Minibinder designs against a DUF2190 family protein

The target was a DUF2190 family protein from Eubacteriales, possibly a single domain of it.

Target sequence: MKVGFKGFKEQVLTFLAAEPVTAGSSVTVADSGLISNSKADEEFAGIATQGGDKFAPVMISGYTKLSYTAGTPKCGWQYLTADGSGGVKIAASGKQARLVVEIDTDQKTIGVIL

Starting binder sequence: SERRMLEEFARLLRRILREKGHKLSRKVRRIMRDMIREIDEGTADDELVELARMVLRTGNFVAQLQ

Modelled complex:
Amino acid sequence: MKVGFKGFKEQVLTFLAAEPVTAGSSVTVADSGLISNSKADEEFAGIATQGGDKFAPVMISGYTKLSYTAGTPKCGWQYLTADGSGGVKIAASGKQARLVVEIDTDQKTIGVIL
Amino acid sequence: SERRMLEEFARLLRRILREKGHKLSRKVRRIMRDMIREIDEGTADDELVELARMVLRTGNFVAQLQ
Repeated sequence: MKVGFKGFKEQVLTFLAAEPVTAGSSVTVADSGLISNSKADEEFAGIATQGGDKFAPVMISGYTKLSYTAGTPKCGWQYLTADGSGGVKIAASGKQARLVVEIDTDQKTIGVIL
Repeated sequence: SERRMLEEFARLLRRILREKGHKLSRKVRRIMRDMIREIDEGTADDELVELARMVLRTGNFVAQLQ
């Protein structure tokens, strides 16, 4: 049974896109109402739940699984930044920690509360 | 109908531009004007239709938020 059905509420907001985005990628707010793909080492506002050329729905809070490409995740509060290619990295420091509740080292994914 | 929905979305975009355009970047305003033009000309693609449907159904469009 997946966490996040009836017992967990996600928040998804629709932004215009400055450039094409892909589903599952980390995005940053570029201007009011506008997102772009997050650059490496940027903190991200959320995860695009669908891809698009003109707009994307972005999960800004809720449970999601993220692919990580650098760092060693631990369960608990972790700093996350974008890896520049749509995924995330575990950072040693940052402005806002995210709660990691699940780690899969074989798939290189973390379950995270945004 | 789809055409009526697109016209409603264009009215929303015009309202946003009128009321909040000075707070939006030139790039965002251009994107909105292009969408309005595409709707007016009958050249809206499937992605624009999907955006219009999503925004009008849910109201979760950041460009219209306070």

All structures and binding outcomes here were computed, and none has been measured.

The binder edit Ser25Leu appeared, in prediction, to impair binding severely. Ser25, in a loop, had hydrogen-bonded to the target's Asp31, and with leucine the binder could not be placed reliably. A small polar residue probably suited this spot better than a bulky, greasy one. The starting design remained the running best.

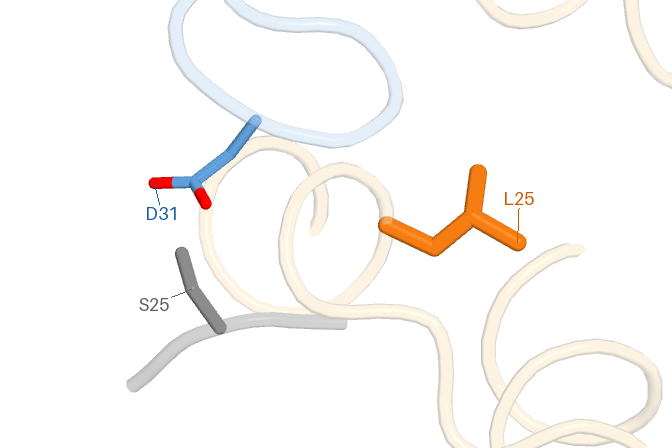
Ser25Leu is laid onto the earlier design's pose near target Asp31, with the old side chain gray, the new one orange and target residues blue. Throughout, dashed lines are the polar contacts of just the one model drawn; the text follows the consensus of the predictions, so the two can differ.

Glu50Asp with Val55Arg, both in helix 3, was a predicted regression from the running best. Glu50 had rested against the target's Phe55, while the binder's Val55 only grazed target Thr14. The new complex was too uncertain to interpret, so neither the shorter acid nor the long, charged arginine could be blamed alone.

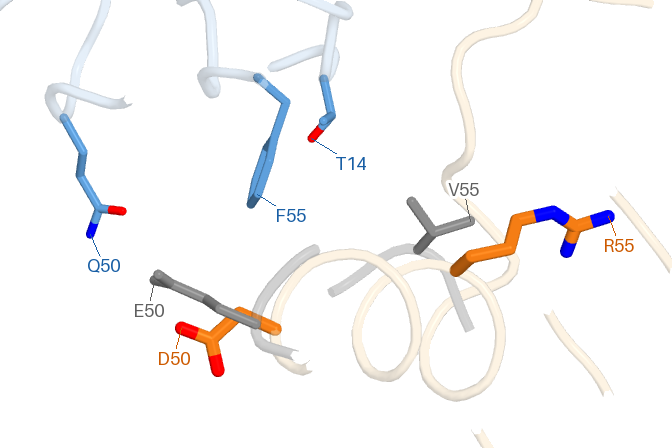
Glu50Asp and Val55Arg are shown with target Thr14, Gln50 and Phe55.

With Val28Ala, the modelled complex was likely about as tight as with the running best. Alanine, in helix 2, still touched the target's Leu34, suggesting that a methyl group sufficed. Nearby, binder Ser25 traded its hydrogen bond to target Asp31 for bonds to the Ser32 backbone, and binder Lys27 bonded to the backbone of target Ala18. The edit was not kept at this point.

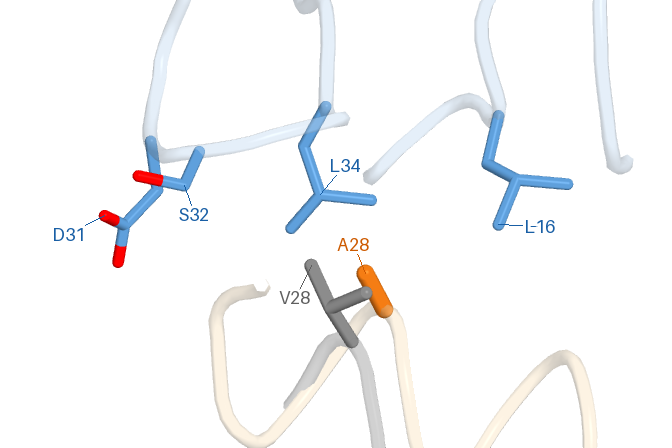
Val28Ala is shown with target Leu16, Asp31, Ser32 and Leu34.

Under Val55Phe, the binder's predicted affinity moved sharply downward, and no dependable complex emerged. The helix 3 valine had made only glancing contact with the target's Thr14. Since the design carrying arginine here had also fared worse, the site may have had little room for a large side chain.

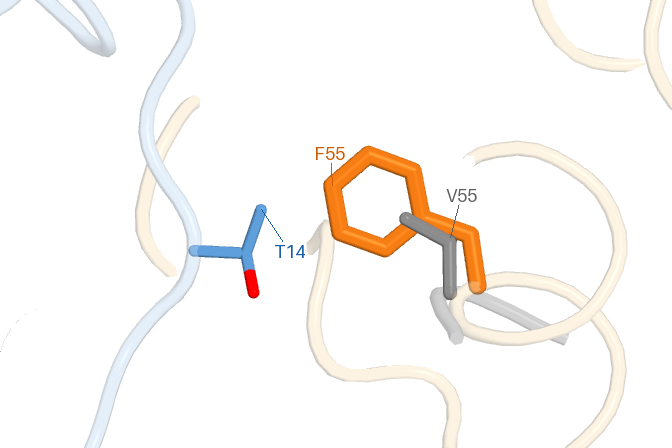
Val55Phe is shown with target Thr14.

Predicted affinity for Glu47Asp was compromised. From helix 3, Glu47 had lain along the target's Gly52 to Phe55 and hydrogen-bonded to the backbone of Asp53 and Lys54, despite the like charge on Asp53. The variant's placement was uncertain. Aspartate keeps the charge but is one carbon shorter, so reach was probably what mattered.

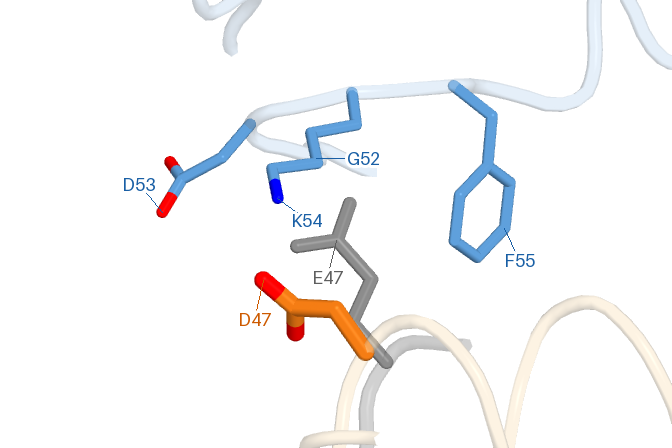
Glu47Asp is shown with target Gly52, Asp53, Lys54 and Phe55.

Ile31Val with Asp45Glu appeared to weaken modelled binding greatly. Ile31, in helix 2, had leaned on the target's Leu16, and Asp45, in the loop before helix 3, had formed a salt bridge with target Lys54. Both edits were chemically mild, yet the binder no longer settled into a credible position, and their effects could not be separated.

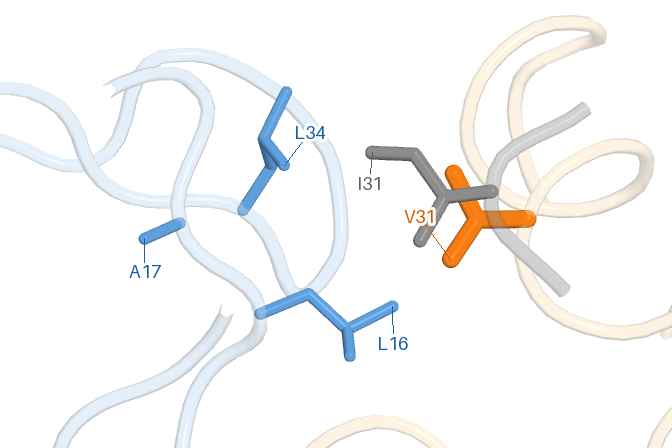
Ile31Val is shown with target Leu16, Ala17 and Leu34.

Glu50Leu with Leu51Met came out as a computed step back from the running best. Both helix 3 positions still touched the target's Phe55. Met51 also reached target Leu16, while binder Met32 lost its contact with that residue. The added hydrophobic character may therefore only have exchanged one contact for another, though this did not clearly explain the decline.

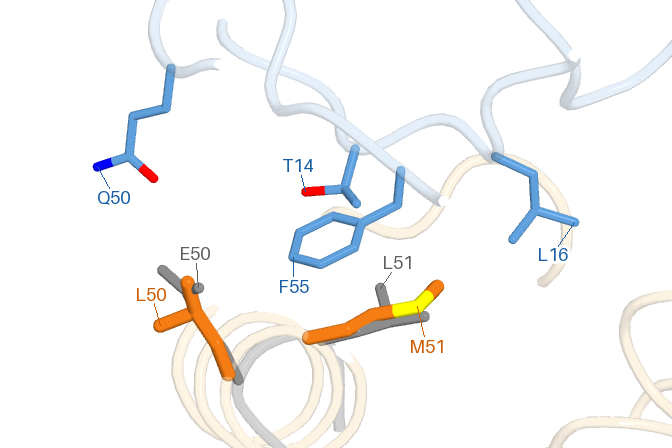
Leu51Met and Glu50Leu are shown with target Thr14, Leu16, Gln50 and Phe55.

The complex bearing Asn60Leu was predicted to be looser than that of the running best. Asn60, in the binder's C-terminal tail, had hydrogen-bonded to the backbone of target Val12, touched Leu13 and paired backbone to backbone with Thr14. Leucine gave no trustworthy arrangement. It is similar in size but has no polar group, which suggested that this edge of the target strand preferred a side chain able to hydrogen-bond.

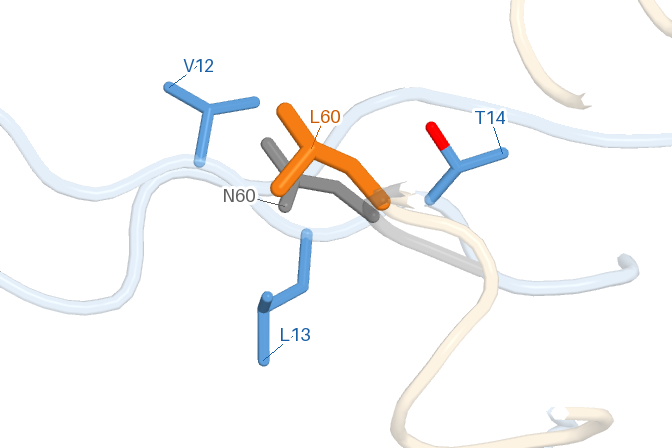
Asn60Leu is shown with target Val12, Leu13 and Thr14.

Under Ala63Pro, the expected affinity moved upward. Ala63, further along the tail, had only brushed the target's Gly33. Proline sat against both Gly33 and Leu16, although binder Met32 lost its contact with Leu16. The ring plausibly added nonpolar surface and stiffened the tail just beyond its pairing with the target strand. This design became the running best.

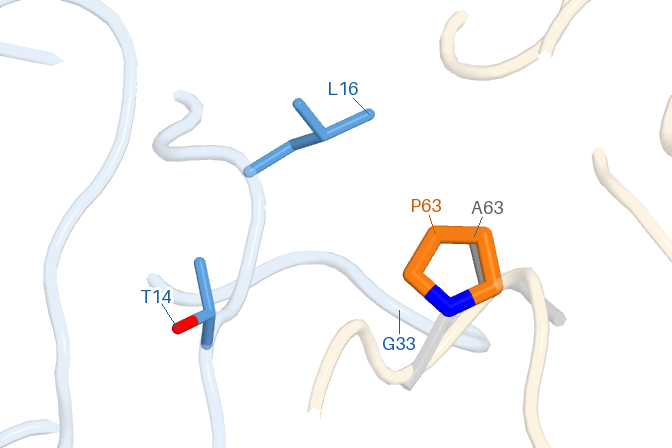
Ala63Pro is shown with target Thr14, Leu16 and Gly33.

For Glu38Leu, computed affinity was reduced. Glu38, in helix 2, had made a salt bridge with the target's Lys54, whereas leucine made no lasting contact with the target. Losing the charge pair was the likely cost, and Glu38 stayed.

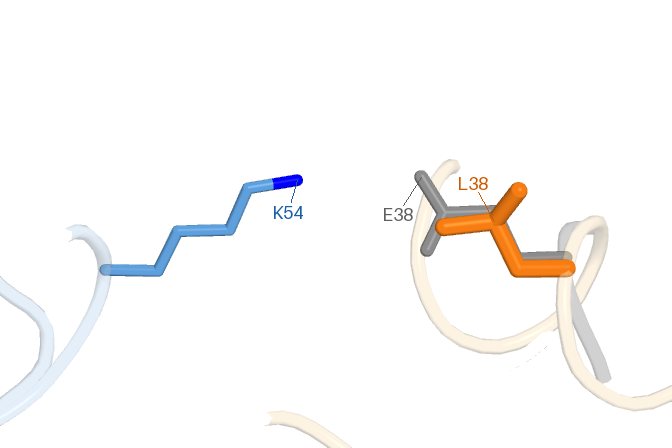
Glu38Leu is shown with target Lys54.

Asn60Ser with Phe61Trp appeared to impair predicted binding badly. In the running best, Asn60 touched the target's Leu13 and paired with the Thr14 backbone, while Phe61 covered Thr14 and Leu16. The variant could not be positioned with confidence. The larger indole may have crowded the strand, or serine may have been too short, but the pair could not distinguish these possibilities.

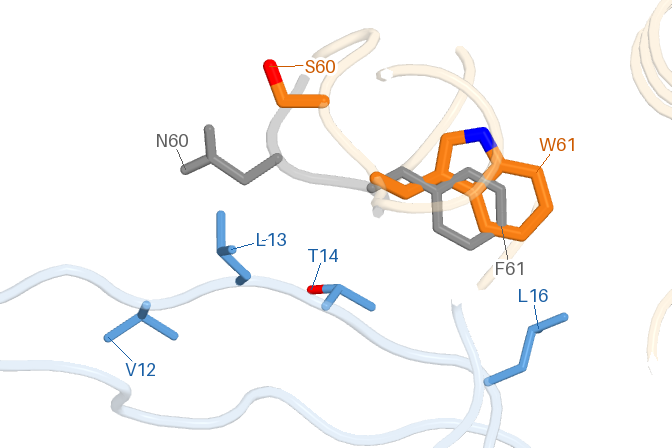
Phe61Trp and Asn60Ser are shown with target Val12, Leu13, Thr14 and Leu16.

Asp45Glu with Val62Ile was a large predicted regression from the running best. Asp45 had bridged to the target's Lys54, and Val62, in the tail, had nestled against Leu13, Phe15 and Gly33 while pairing with the Thr14 backbone. No reliable complex resulted. Asp45Glu had now featured in two steep declines, which cast suspicion on the longer acid, although it was never tried alone.

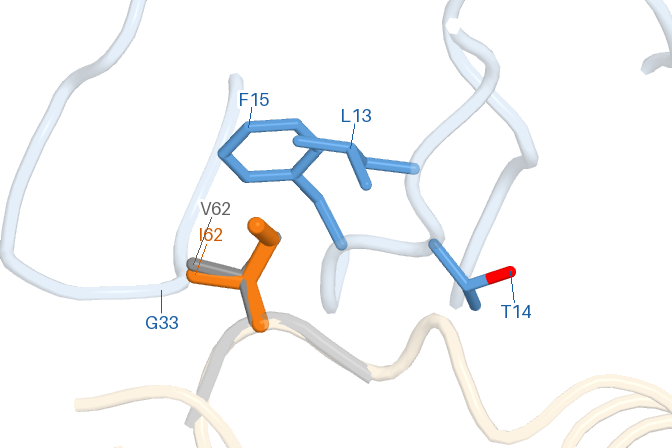
Val62Ile is shown with target Leu13, Thr14, Phe15 and Gly33.

With Asp45Arg, the modelled complex was likely far looser than with the running best, and its geometry was unresolved. The edit put a positive charge where the loop aspartate had paired with the target's Lys54, presumably turning attraction into repulsion. Together with the glutamate designs, it suggested that the position wanted both a negative charge and a short side chain.

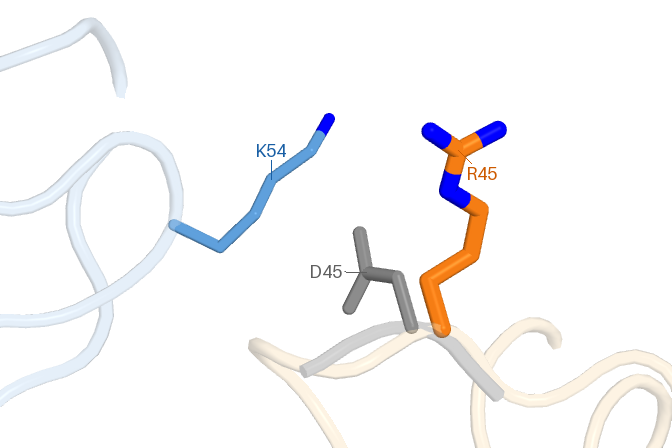
Asp45Arg is shown with target Lys54.

Phe61Val moved the predicted affinity downward. Valine kept the contact with the target's Thr14 but no longer reached Leu16. The tail also rearranged: binder Gln64 met target Ser32 and Gly33, and Leu65 replaced Pro63 against Leu16. Binder Asn60 and Met54 lost touch with target Leu13 and Pro57, respectively. The phenyl ring seemed to be the right size to span Thr14 and Leu16 and hold the tail in place.

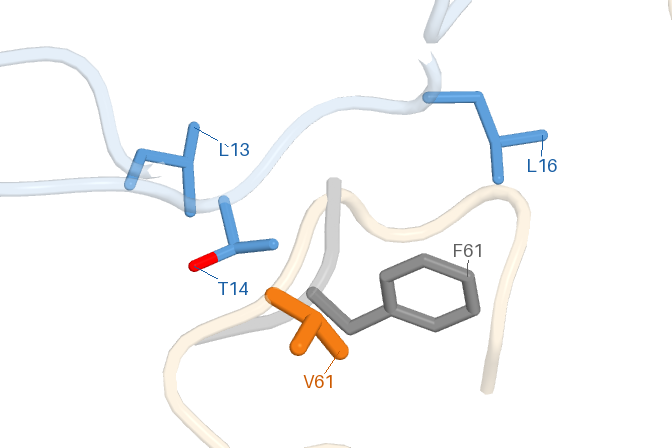
Phe61Val is shown with target Leu13, Thr14 and Leu16.

Expected affinity for Val28Ala with Met54Arg was improved. Ala28 kept its contact with the target's Leu34. In helix 3, Met54 had touched target Phe55 and Pro57, whereas arginine lay against Thr14 and Pro57 and hydrogen-bonded to Gln50. Binder Ser25 again gave up its bond to target Asp31 and, along with Lys23, bonded to Ser32, while Val62 and Pro63 left target Gly33.

Val28Ala alone had made little predicted difference on the starting design, so the arginine, with its long nonpolar stem and polar tip, was the likelier contributor, though it was not tested separately. Both edits entered the running best.

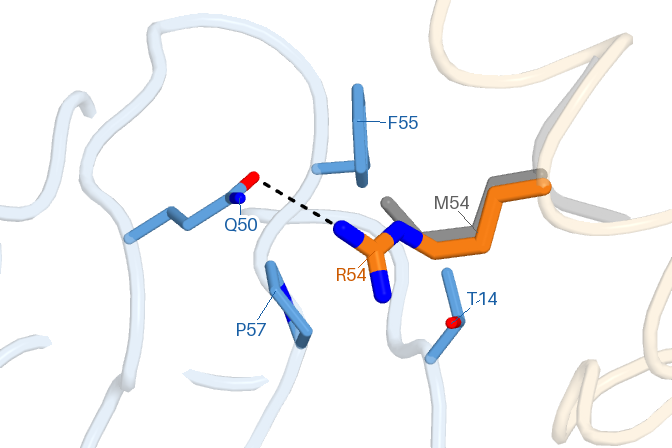
Met54Arg is shown with target Thr14, Gln50, Phe55 and Pro57.

Met35Trp with Gln66Asn appeared to impair binding in the model. Tryptophan, in helix 2, touched the target's Leu16 and Lys54 just as methionine had, and the terminal asparagine lost glutamine's faint contact with target Ser32. Binder Leu48 gained contact with Lys54, but Glu38 lost its salt bridge to that lysine and Ser25 its backbone pairing with Ser32. The bulky ring may have disturbed these neighbors, although neither edit was isolated. Neither was kept.

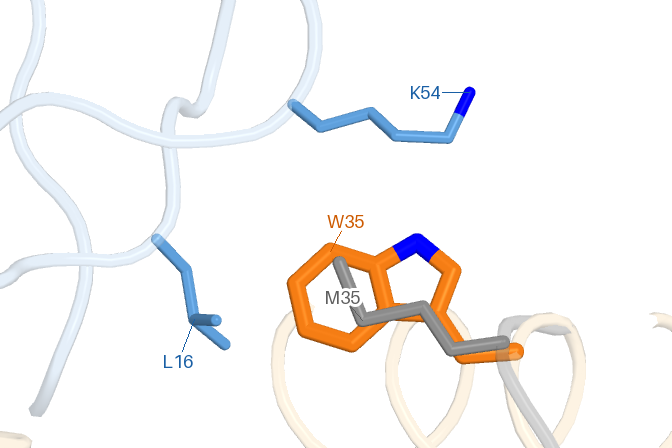
Met35Trp is shown with target Leu16 and Lys54.

Ile31Lys with Asn60Asp was a predicted improvement on the running best. Where Ile31 had touched the target's Leu16, lysine extended along Ala17, Ala18 and Leu34 and hydrogen-bonded to the Ala17 backbone. Asp60 kept the contact with target Leu13 and the backbone pairing with Thr14, and added a further hydrogen bond to Thr14. Elsewhere, binder Leu48 met target Lys54, and binder Glu50 bonded to target Gln50. Each new side chain supplied a polar contact, so either or both could have helped, and both were kept.

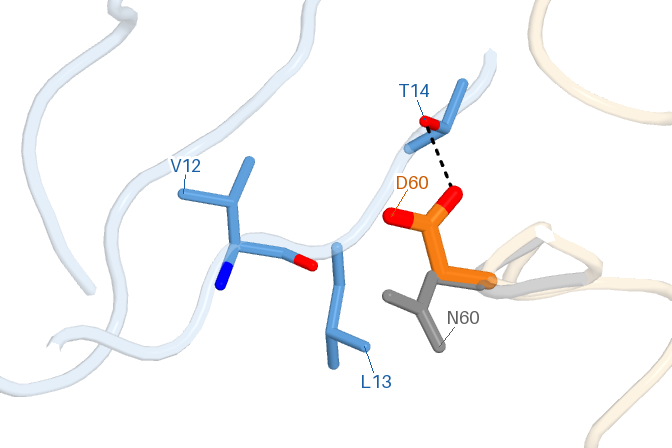
Asn60Asp is shown with target Val12, Leu13 and Thr14.

That design was the best overall. It carried Val28Ala, Ile31Lys, Met54Arg, Asn60Asp and Ala63Pro, had a confidently modelled interface and was predicted to bind far better than the starting design.

Final binder sequence: SERRMLEEFARLLRRILREKGHKLSRKARRKMRDMIREIDEGTADDELVELARRVLRTGDFVPQLQ

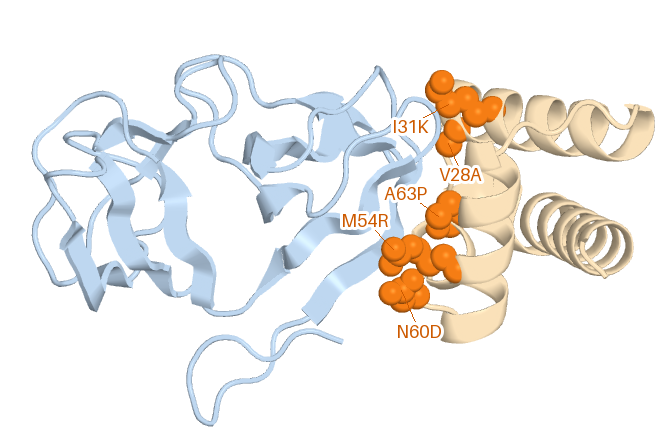
The final complex is shown with the target pale blue, the binder pale orange and side chains that differ from the start as orange spheres.

The predictions favored a binder whose tail paired with the target strand at Thr14, with a polar residue such as aspartate at 60, phenylalanine at 61, valine at 62 and proline at 63. Binder Phe61, Pro63, Met32 and Met35 covered the target's Leu16, and Leu51 lay against its Phe55. Around the target's Lys54, the predictions favored acids at binder positions 38, 45 and 47, with a short aspartate at 45 and the full reach of glutamate at 47. Long side chains with polar tips, Lys31 and Arg54, suited the target's Ala17 backbone and Gln50, although each arrived with another edit. Small residues served at binder positions 25 and 28.

The predictions argued against leucine in place of the binder's polar Ser25, Glu38 or Asn60, a positive charge at 45, a large side chain at 55 and a small one at 61. Designs with tryptophan at 35 or 61 also fared worse, though only paired edits tested them.